Design review of an antibody Fv against sulfurtransferase TusA

The starting design was an antibody Fv modelled against a largely helical face of TusA, a sulfurtransferase from Gammaproteobacteria.

Target sequence: MTNHPERVSVQPRAGVLSADVTVDARQLPCPQPLLLMRRALRAQAPGTLLEVLATDPGSWRDFHSFARLSGTQLVRAEEREDHYCYWLRASE

Starting design: VH: EVQLVQSGAEVKKPGASVKVSCKASGYTFTSSYMHWVRQAPGQGLEWIGYINPSRSTTTYARKFQGRVTMTADTSTSTVYMELSSLRSEDTAVYYCARQDYMTPAESYYWGQGTLVTVSS VL: DVQVTQSPSSLSASVGDRVTITCRSSQSNELLNFINYFSWYLHKPGKAPQLLIYEASSRASGVPDRFSGSGSGTDFTLTISSLQPEDFATYYCQQDRSYPLTFGQGTKVEIK

In silico complex, binder last:
């Protein structure tokens, strides 16, 4: 698995949830969005809000299963018109 | 409510093709994968492949590669599975099954099955 | 391909019995060492298969709590704590981790 600069971003987003870091995993087949997310999340200080973008619908199962089984907080998951968005909070 | 309604039973001769339809309703057609699974008489369940209707991408089990084609028509919310060069061992009930990653507790909703009989 | 071996192939039981069915996978079904994409189905003649358990231990919607799943990696178990008349059916396990998706051979649960 490789970490691409354009798939991880440290910029807040406007709106109700303001992510600290954005991971762009669109166009990647499962389980790659989850694996990219985990790599990015491990690099973050506790409390960091990570936003992940994905297009493979299997990412929904991967992200929800990961959060439930790992205890990682999945703050929000959205189905948008052409992608999915997941917000996760880094923990200790 | 989710419904998957499959086309009716087919009788075919060896060497022919069959095209089975699976019409979906009650959910967003393009947000799920559609799998095809068959069960030959007295046998267990065998996975054939899936189609992702939103991207028209497919994955087939190696056993069926070259003989199976899956297509989706988003305007009618229908998936098709075509199996060619039929042999007697292709006699089976063919099921479509929706995999809905957004509601995993309700995933793998199945159609009623389509009996395909291959006989000379 | 992942081989899934299910046992027993059949069993006879009475209403109220505890029933245990096992499956062994030739390869681990774990994603990230803790996510197990392994499922159990109930199948009656003339009906579509019905999902009972997903992710090794999670019950599908509407499935009574007498059904439980356990296990990880290569070894998985379905338990029916108190068999009911509607539970006489054939049960299949399925690995859902890697393609091709593969099923166990089935376990027919019959009335004693």
């Amino acid at each position: 698995m490789t970490n691409h600069p354009e798939r991880v971003s440290v910029q807040p987003r406007a709106g109700v949830l303001s992510a600290d870091v954005t991971v762009d995993a669109r166009q990647l087949p499962c389980p790659q969005p989850l694996l990219l997310m985990r790599r990015a999340l491990r690099a973050q200080a506790p409390g960091t809000l990570l936003e992940v973008l994905a297009t493979d619908p299997g990412s929904w199962r991967d992200f929800h299963s990961f959060a439930r089984l790992s205890g990682t907080q999945l703050v929000r998951a959205e189905e948008r018109e052409d992608h999915y968005c997941y917000w996760l909070r880094a923990s200790e | 409510e989710v419904q998957l309604v499959q086309s009716g039973a087919e009788v075919k001769k060896p060497g022919a093709s069959v095209k089975v339809s699976c019409k979906a309703s009650g959910y967003t057609f393009t947000s799920s994968y559609m799998h095809w699974v068959r069960q030959a008489p007295g046998q267990g369940l065998e996975w054939i492949g899936y189609i992702n209707p939103s991207r028209s991408t497919t994955t087939y089990a190696r056993k069926f590669q070259g003989r199976v084609t899956m297509t989706a028509d988003t305007s009618t919310s229908t998936v098709y599975m075509e199996l060619s060069s039929l042999r007697s061992e292709d006699t089976a009930v063919y099921y479509c099954a929706r995999q809905d990653y957004m509601t995993p507790a309700e995933s793998y909703y199945w159609g009623q099955g389509t009996l395909v009989t291959v006989s000379s | 391909d992942v081989q899934v071996t299910q046992s027993p192939s059949s069993l006879s039981a009475s209403v109220g019995d505890r029933v245990t069915i096992t499956c062994r996978s030739s390869q681990s079904n774990e994603l990230l060492n803790f996510i197990n994409y392994f499922s159990w189905y109930l199948h009656k003649p003339g009906k579509a298969p019905q999902l009972l358990i997903y992710e090794a231990s999670s019950r599908a919607s509407g499935v009574p709590d007498r059904f439980s799943g356990s296990g990880s990696g290569t070894d998985f178990t379905l338990t029916i704590s108190s068999l009911q008349p509607e539970d006489f059916a054939t049960y299949y396990c399925q690995q859902d981790r890697s393609y091709p998706l593969t099923f166990g051979q089935g376990t027919k649960v019959e009335i004693k």

Numbering is sequential along each chain and follows no antibody scheme. All structures, and every judgment that binding rose, fell or held, were computed rather than measured.

Heavy-chain Y33, Y101 and M102 covered the target from D56 to R61 and reached its strand residues E79 and Y84. Light-chain L31, L32, F34 and I35, in CDR-L1, lay across a mostly hydrophobic patch that included target P31, L34, L35, F66 and L69. Light-chain Y37, E55 and D96 made polar contacts with target R61, D62, S65 and R68. Each variant was built on the template, meaning the best design so far.

Against the starting template, heavy-chain R55K + light-chain L32I + light-chain S58I was predicted to give a poorer binder. Light-chain L32 had nestled against target L34, L35 and F66, while the other two residues only grazed the target. The variant could not be placed reliably, so its contacts are unknown. Reshaping the leucine is a plausible cause, but that substitution was not isolated.

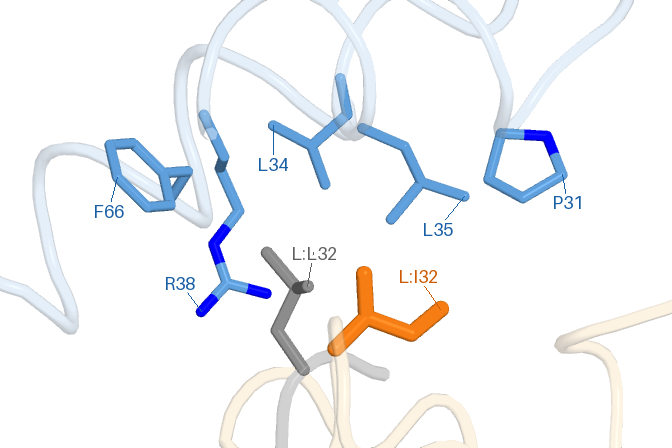
Light-chain L32I beside target P31, L34, L35, R38 and F66, with the old side chain gray, the new one orange and target residues blue. These views use one predicted model apiece and draw its polar contacts as dashes; the text counts only contacts that most of the models share.

The heavy-chain Y101F variant was predicted to bind the target far better, and it became the template. Both rings at this CDR-H3 position rested on target P57, G58 and R61. The tyrosine hydroxyl had no hydrogen bond to the target, so removing it may have spared the cost of burying an unpaired polar group while preserving the packing.

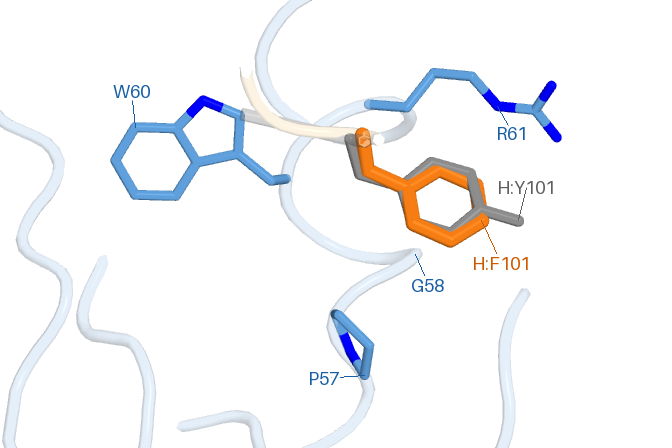
Heavy-chain Y101F with target P57, G58, W60 and R61.

As computed, heavy-chain Y33W + F101Y appeared to compromise binding severely. In CDR-H1, tryptophan kept the contact with target P57 but lost the hydrogen bond that Y33 had made to target D56. The restored tyrosine at 101 touched target W60 as well as its earlier partners. Reversing the preceding gain could account for much of the loss, which leaves the tryptophan's share uncertain.

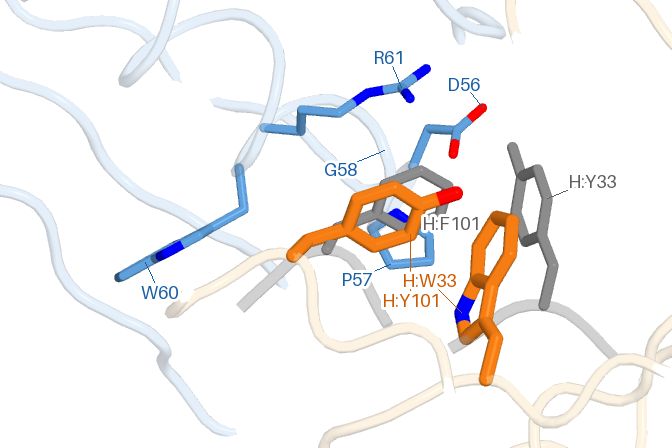
Heavy-chain Y33W + F101Y with target D56, P57, G58, W60 and R61.

Carrying light-chain E55A, the Fv was expected to bind far worse than the template. This CDR-L2 glutamate had formed a hydrogen bond with target S65 and a salt bridge with target R68. Alanine can make neither, and no dependable model of the complex emerged, suggesting that these interactions helped anchor the light chain.

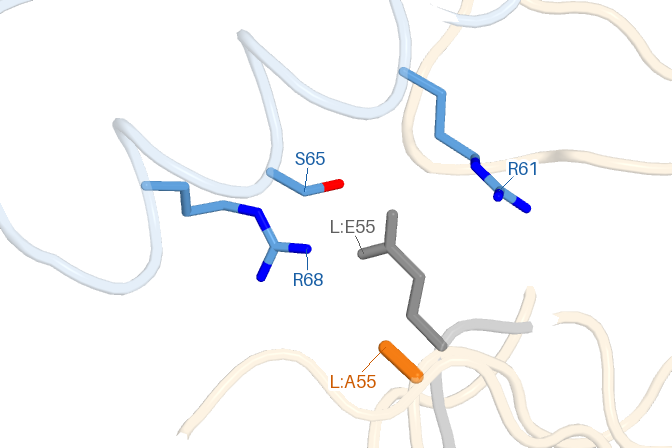
Light-chain E55A with target R61, S65 and R68.

For light-chain Y37F, the computed verdict was strongly destabilizing for binding. The tyrosine had leaned on target R61 and hydrogen-bonded to target D62, whereas the variant's position on the target was uncertain. Unlike the hydroxyl at heavy-chain 101, this one had a carboxylate partner, which probably explains why the same chemical change had the opposite effect.

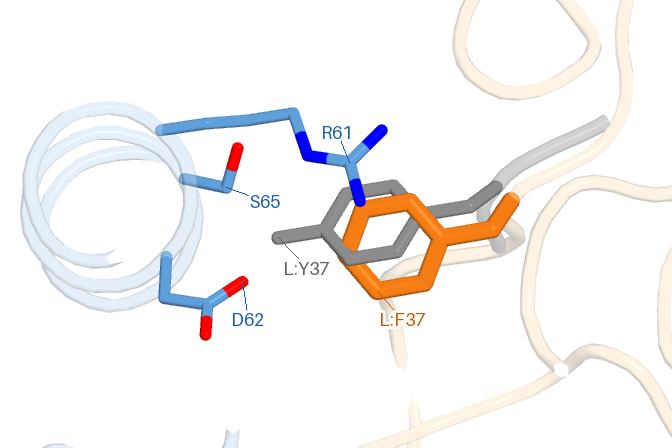
Light-chain Y37F, laid onto the template's pose, with target R61, D62 and S65.

Heavy-chain Y108W + light-chain F34I shifted predicted binding favorably, and both substitutions were carried forward. Isoleucine met the same target residues as phenylalanine: F66, L69 and S70. Heavy-chain 108, in CDR-H3, had no persistent target contact before or after. The aliphatic side chain may have fitted the helix better, or the tryptophan may have acted indirectly, but the contacts did not settle it.

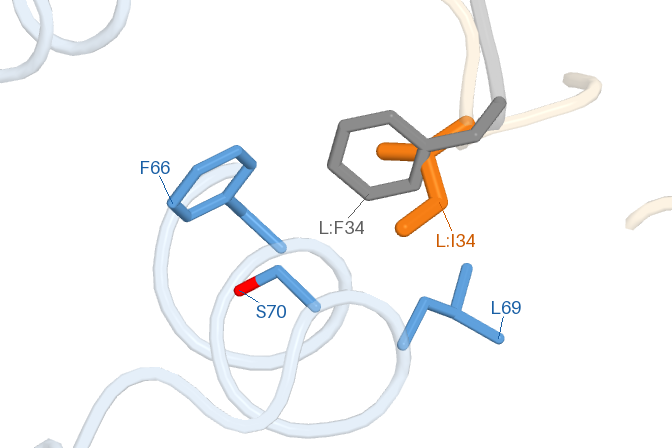
Light-chain F34I with target F66, L69 and S70.

Against this template, heavy-chain T57S + light-chain L31I was predicted to leave binding about unchanged, and neither was kept. Heavy-chain 57 did not steadily engage the target in either form. Light-chain I31 held target P31 but let go of target L34. Nearby, light-chain I35 lost target L69, while light-chain Y37 and D96 gained hydrogen bonds involving backbone atoms.

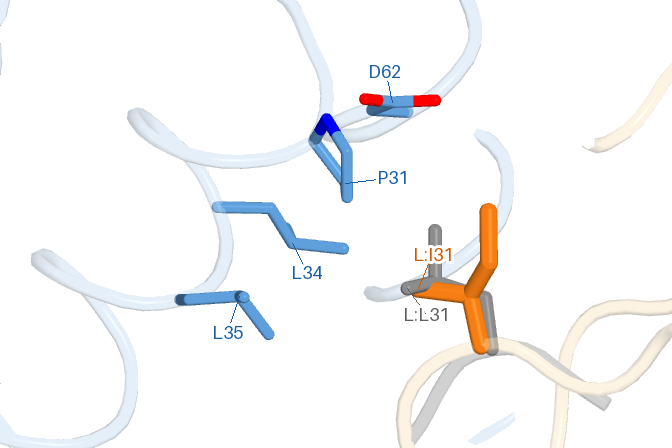
Light-chain L31I with target P31, L34, L35 and D62.

The variant with light-chain L31I alone was expected to bind about as well as the template, which stayed in place. The same packing was lost, light-chain Y37 again reached the backbone of target R61 and D62, and the backbone of light-chain D96 bonded to target R61. These gains and losses may have cancelled. The match also implied that heavy-chain T57S had mattered little.

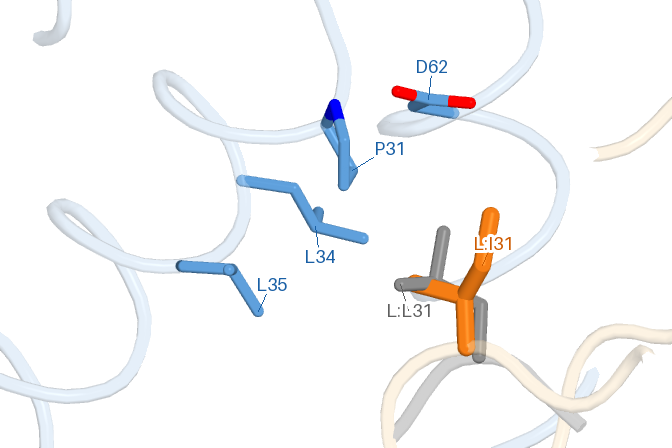
The single substitution light-chain L31I beside target P31, L34, L35 and D62.

As modelled, heavy-chain Q99E + light-chain L32E + light-chain E55M appeared to weaken binding greatly. In the template, heavy-chain Q99 had brushed target R61, and light-chain L32 had sat among target L34, L35, R38 and F66. The variant had no trustworthy bound structure. It put a charge at a mostly hydrophobic contact and removed the glutamate that paired with target S65 and R68, and either change might have sufficed.

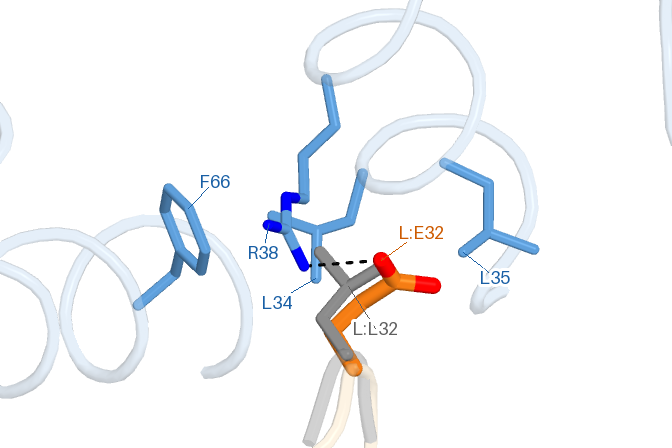
Light-chain L32E with target L34, L35, R38 and F66.

With heavy-chain F101A + light-chain L31R, the Fv was computed to bind far worse than the template. Alanine touched target W60 and R61 but gave up target P57 and G58, and heavy-chain M102 lost target Y84. The arginine retained contact with target P31 and L34 and gained a salt bridge to target D62, but came close to the positive charge of target R61. Both the missing ring and that repulsion could have contributed.

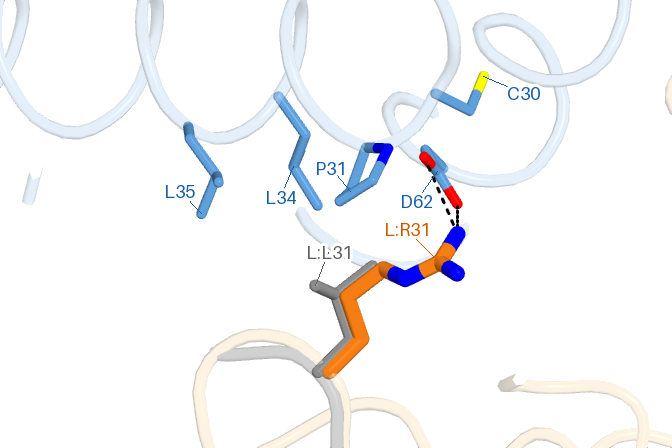
Light-chain L31R with target C30, P31, L34, L35 and D62.

Heavy-chain F101N was predicted to be destabilizing for binding. Asparagine still contacted target P57, G58 and R61 and added a hydrogen bond to the P57 backbone. That bond apparently did not repay the loss of a broad nonpolar ring and the cost of stripping water from an amide.

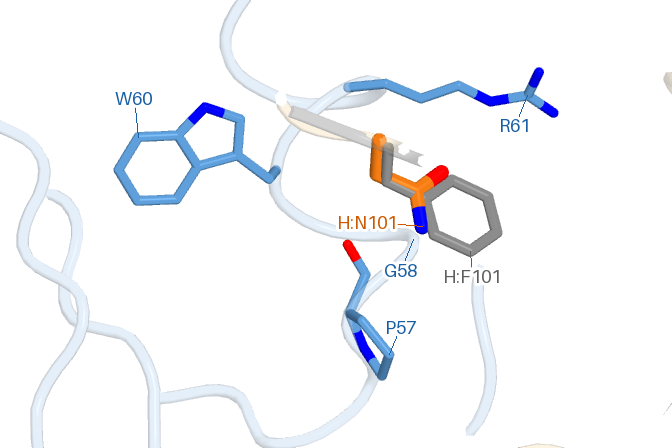
Heavy-chain F101N with target P57, G58, W60 and R61.

Placed in the template, heavy-chain N52E + light-chain I34V shifted modelled binding unfavorably. In CDR-H2, glutamate made fuller contact with target P57 than asparagine had, but brought a negative charge near target D56. The shorter valine kept target F66 and L69 but no longer reached target S70. Repulsion, reduced packing or both may have been responsible.

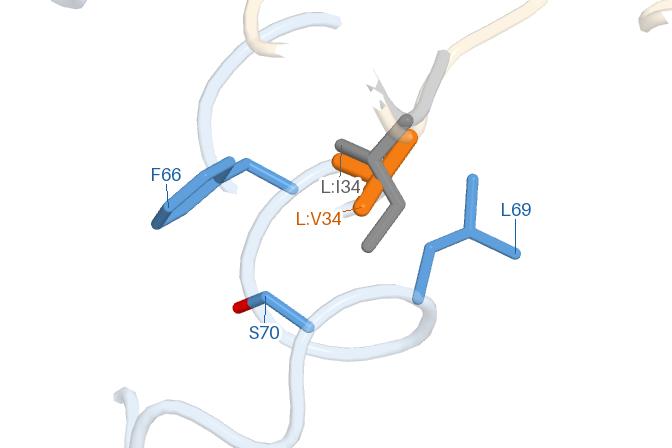
Light-chain I34V with target F66, L69 and S70.

Relative to the template, heavy-chain N52M + light-chain L32I was predicted to make a much poorer binder. Methionine settled against target P57, which asparagine had only skimmed. Isoleucine kept target L34, R38 and F66 and bonded to R38 through its own backbone, but lost target L35. Both variants containing light-chain L32I had thus fared worse, hinting that leucine's shape suited this patch, although neither tested it alone.

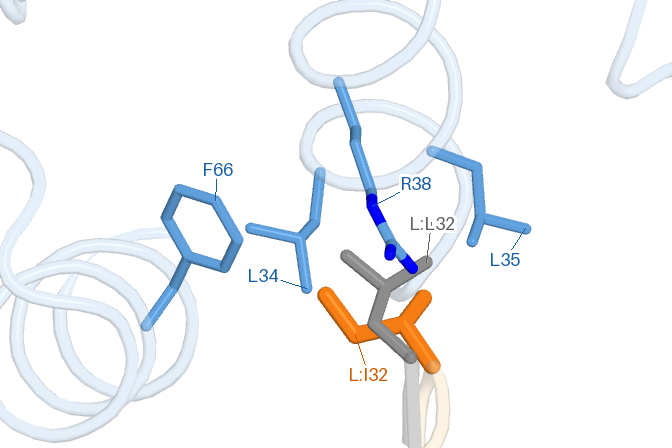
Light-chain L32I with target L34, L35, R38 and F66.

The heavy-chain S31I + light-chain L31I + light-chain S98R variant was predicted to bind better, and all three substitutions entered the template. In CDR-H1, serine had scarcely reached target P57, whereas isoleucine lay against target W60, E79 and Y84, the last two of which heavy-chain M102 relinquished. Light-chain I31 repeated its earlier contact changes, and light-chain 98, in CDR-L3, had no lasting target contact in either form. Since light-chain L31I alone had been neutral, the new heavy-chain packing is a plausible explanation, though an effect of the arginine cannot be excluded.

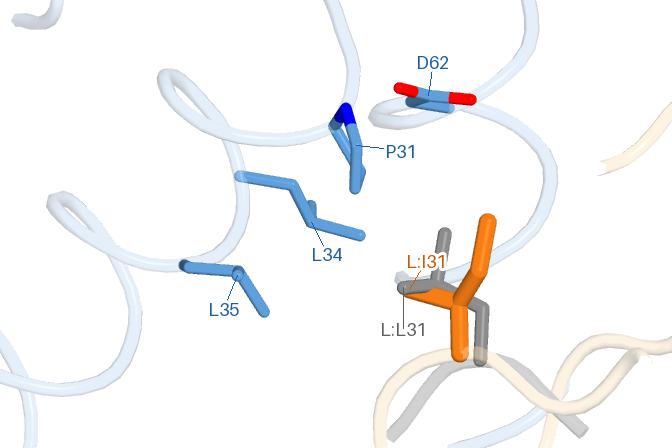
Light-chain L31I near target P31, L34, L35 and D62.

Computationally, heavy-chain Y33L + heavy-chain E106D + light-chain S58N appeared neutral, and the template was retained. Leucine lost the hydrogen bond to target D56 and kept only a glancing contact with target P57. The other two positions made no consistent contact before or after. The tyrosine's bond therefore seemed dispensable here, unless the accompanying substitutions compensated for it.

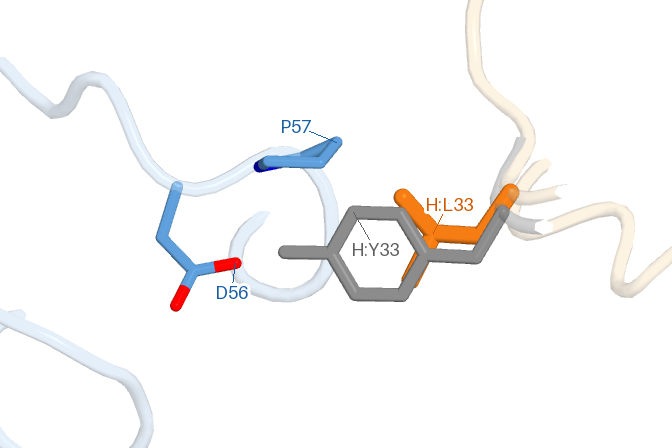
Heavy-chain Y33L with target D56 and P57.

The best design overall carried heavy-chain S31I + Y101F + Y108W and light-chain L31I + F34I + S98R. It was predicted to bind far better than the start, and its interface was modelled with confidence.

Final design: VH: EVQLVQSGAEVKKPGASVKVSCKASGYTFTISYMHWVRQAPGQGLEWIGYINPSRSTTTYARKFQGRVTMTADTSTSTVYMELSSLRSEDTAVYYCARQDFMTPAESWYWGQGTLVTVSS VL: DVQVTQSPSSLSASVGDRVTITCRSSQSNEILNIINYFSWYLHKPGKAPQLLIYEASSRASGVPDRFSGSGSGTDFTLTISSLQPEDFATYYCQQDRRYPLTFGQGTKVEIK

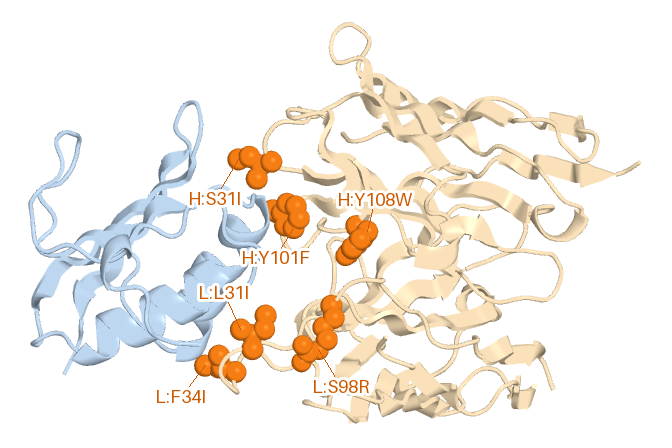
The whole final complex, with the target pale blue, the binder pale orange and side chains that differ from the start as orange spheres.

The predictions favored nonpolar packing combined with a few well-matched polar groups. The clearest preferences were phenylalanine at heavy-chain 101 over target P57, G58 and R61, tyrosine at light-chain 37 for target D62, and glutamate at light-chain 55 for target S65 and R68. Light-chain D96 formed a salt bridge with target R61 but was never varied. With less certainty, because the substitutions came in groups, the predictions favored leucine at light-chain 32 and isoleucine at light-chain 34 on the patch around target F66, and isoleucine at heavy-chain 31 against target W60 and Y84. Light-chain 31 accepted leucine or isoleucine, and heavy-chain 33 seemed to tolerate leucine.

The predictions argued against a polar or very small side chain at heavy-chain 101, and against removing the light-chain Y37 hydroxyl or E55 carboxylate. More tentatively, they disfavored charging or reshaping light-chain L32, shortening light-chain I34, and placing like charges beside target D56 or R61.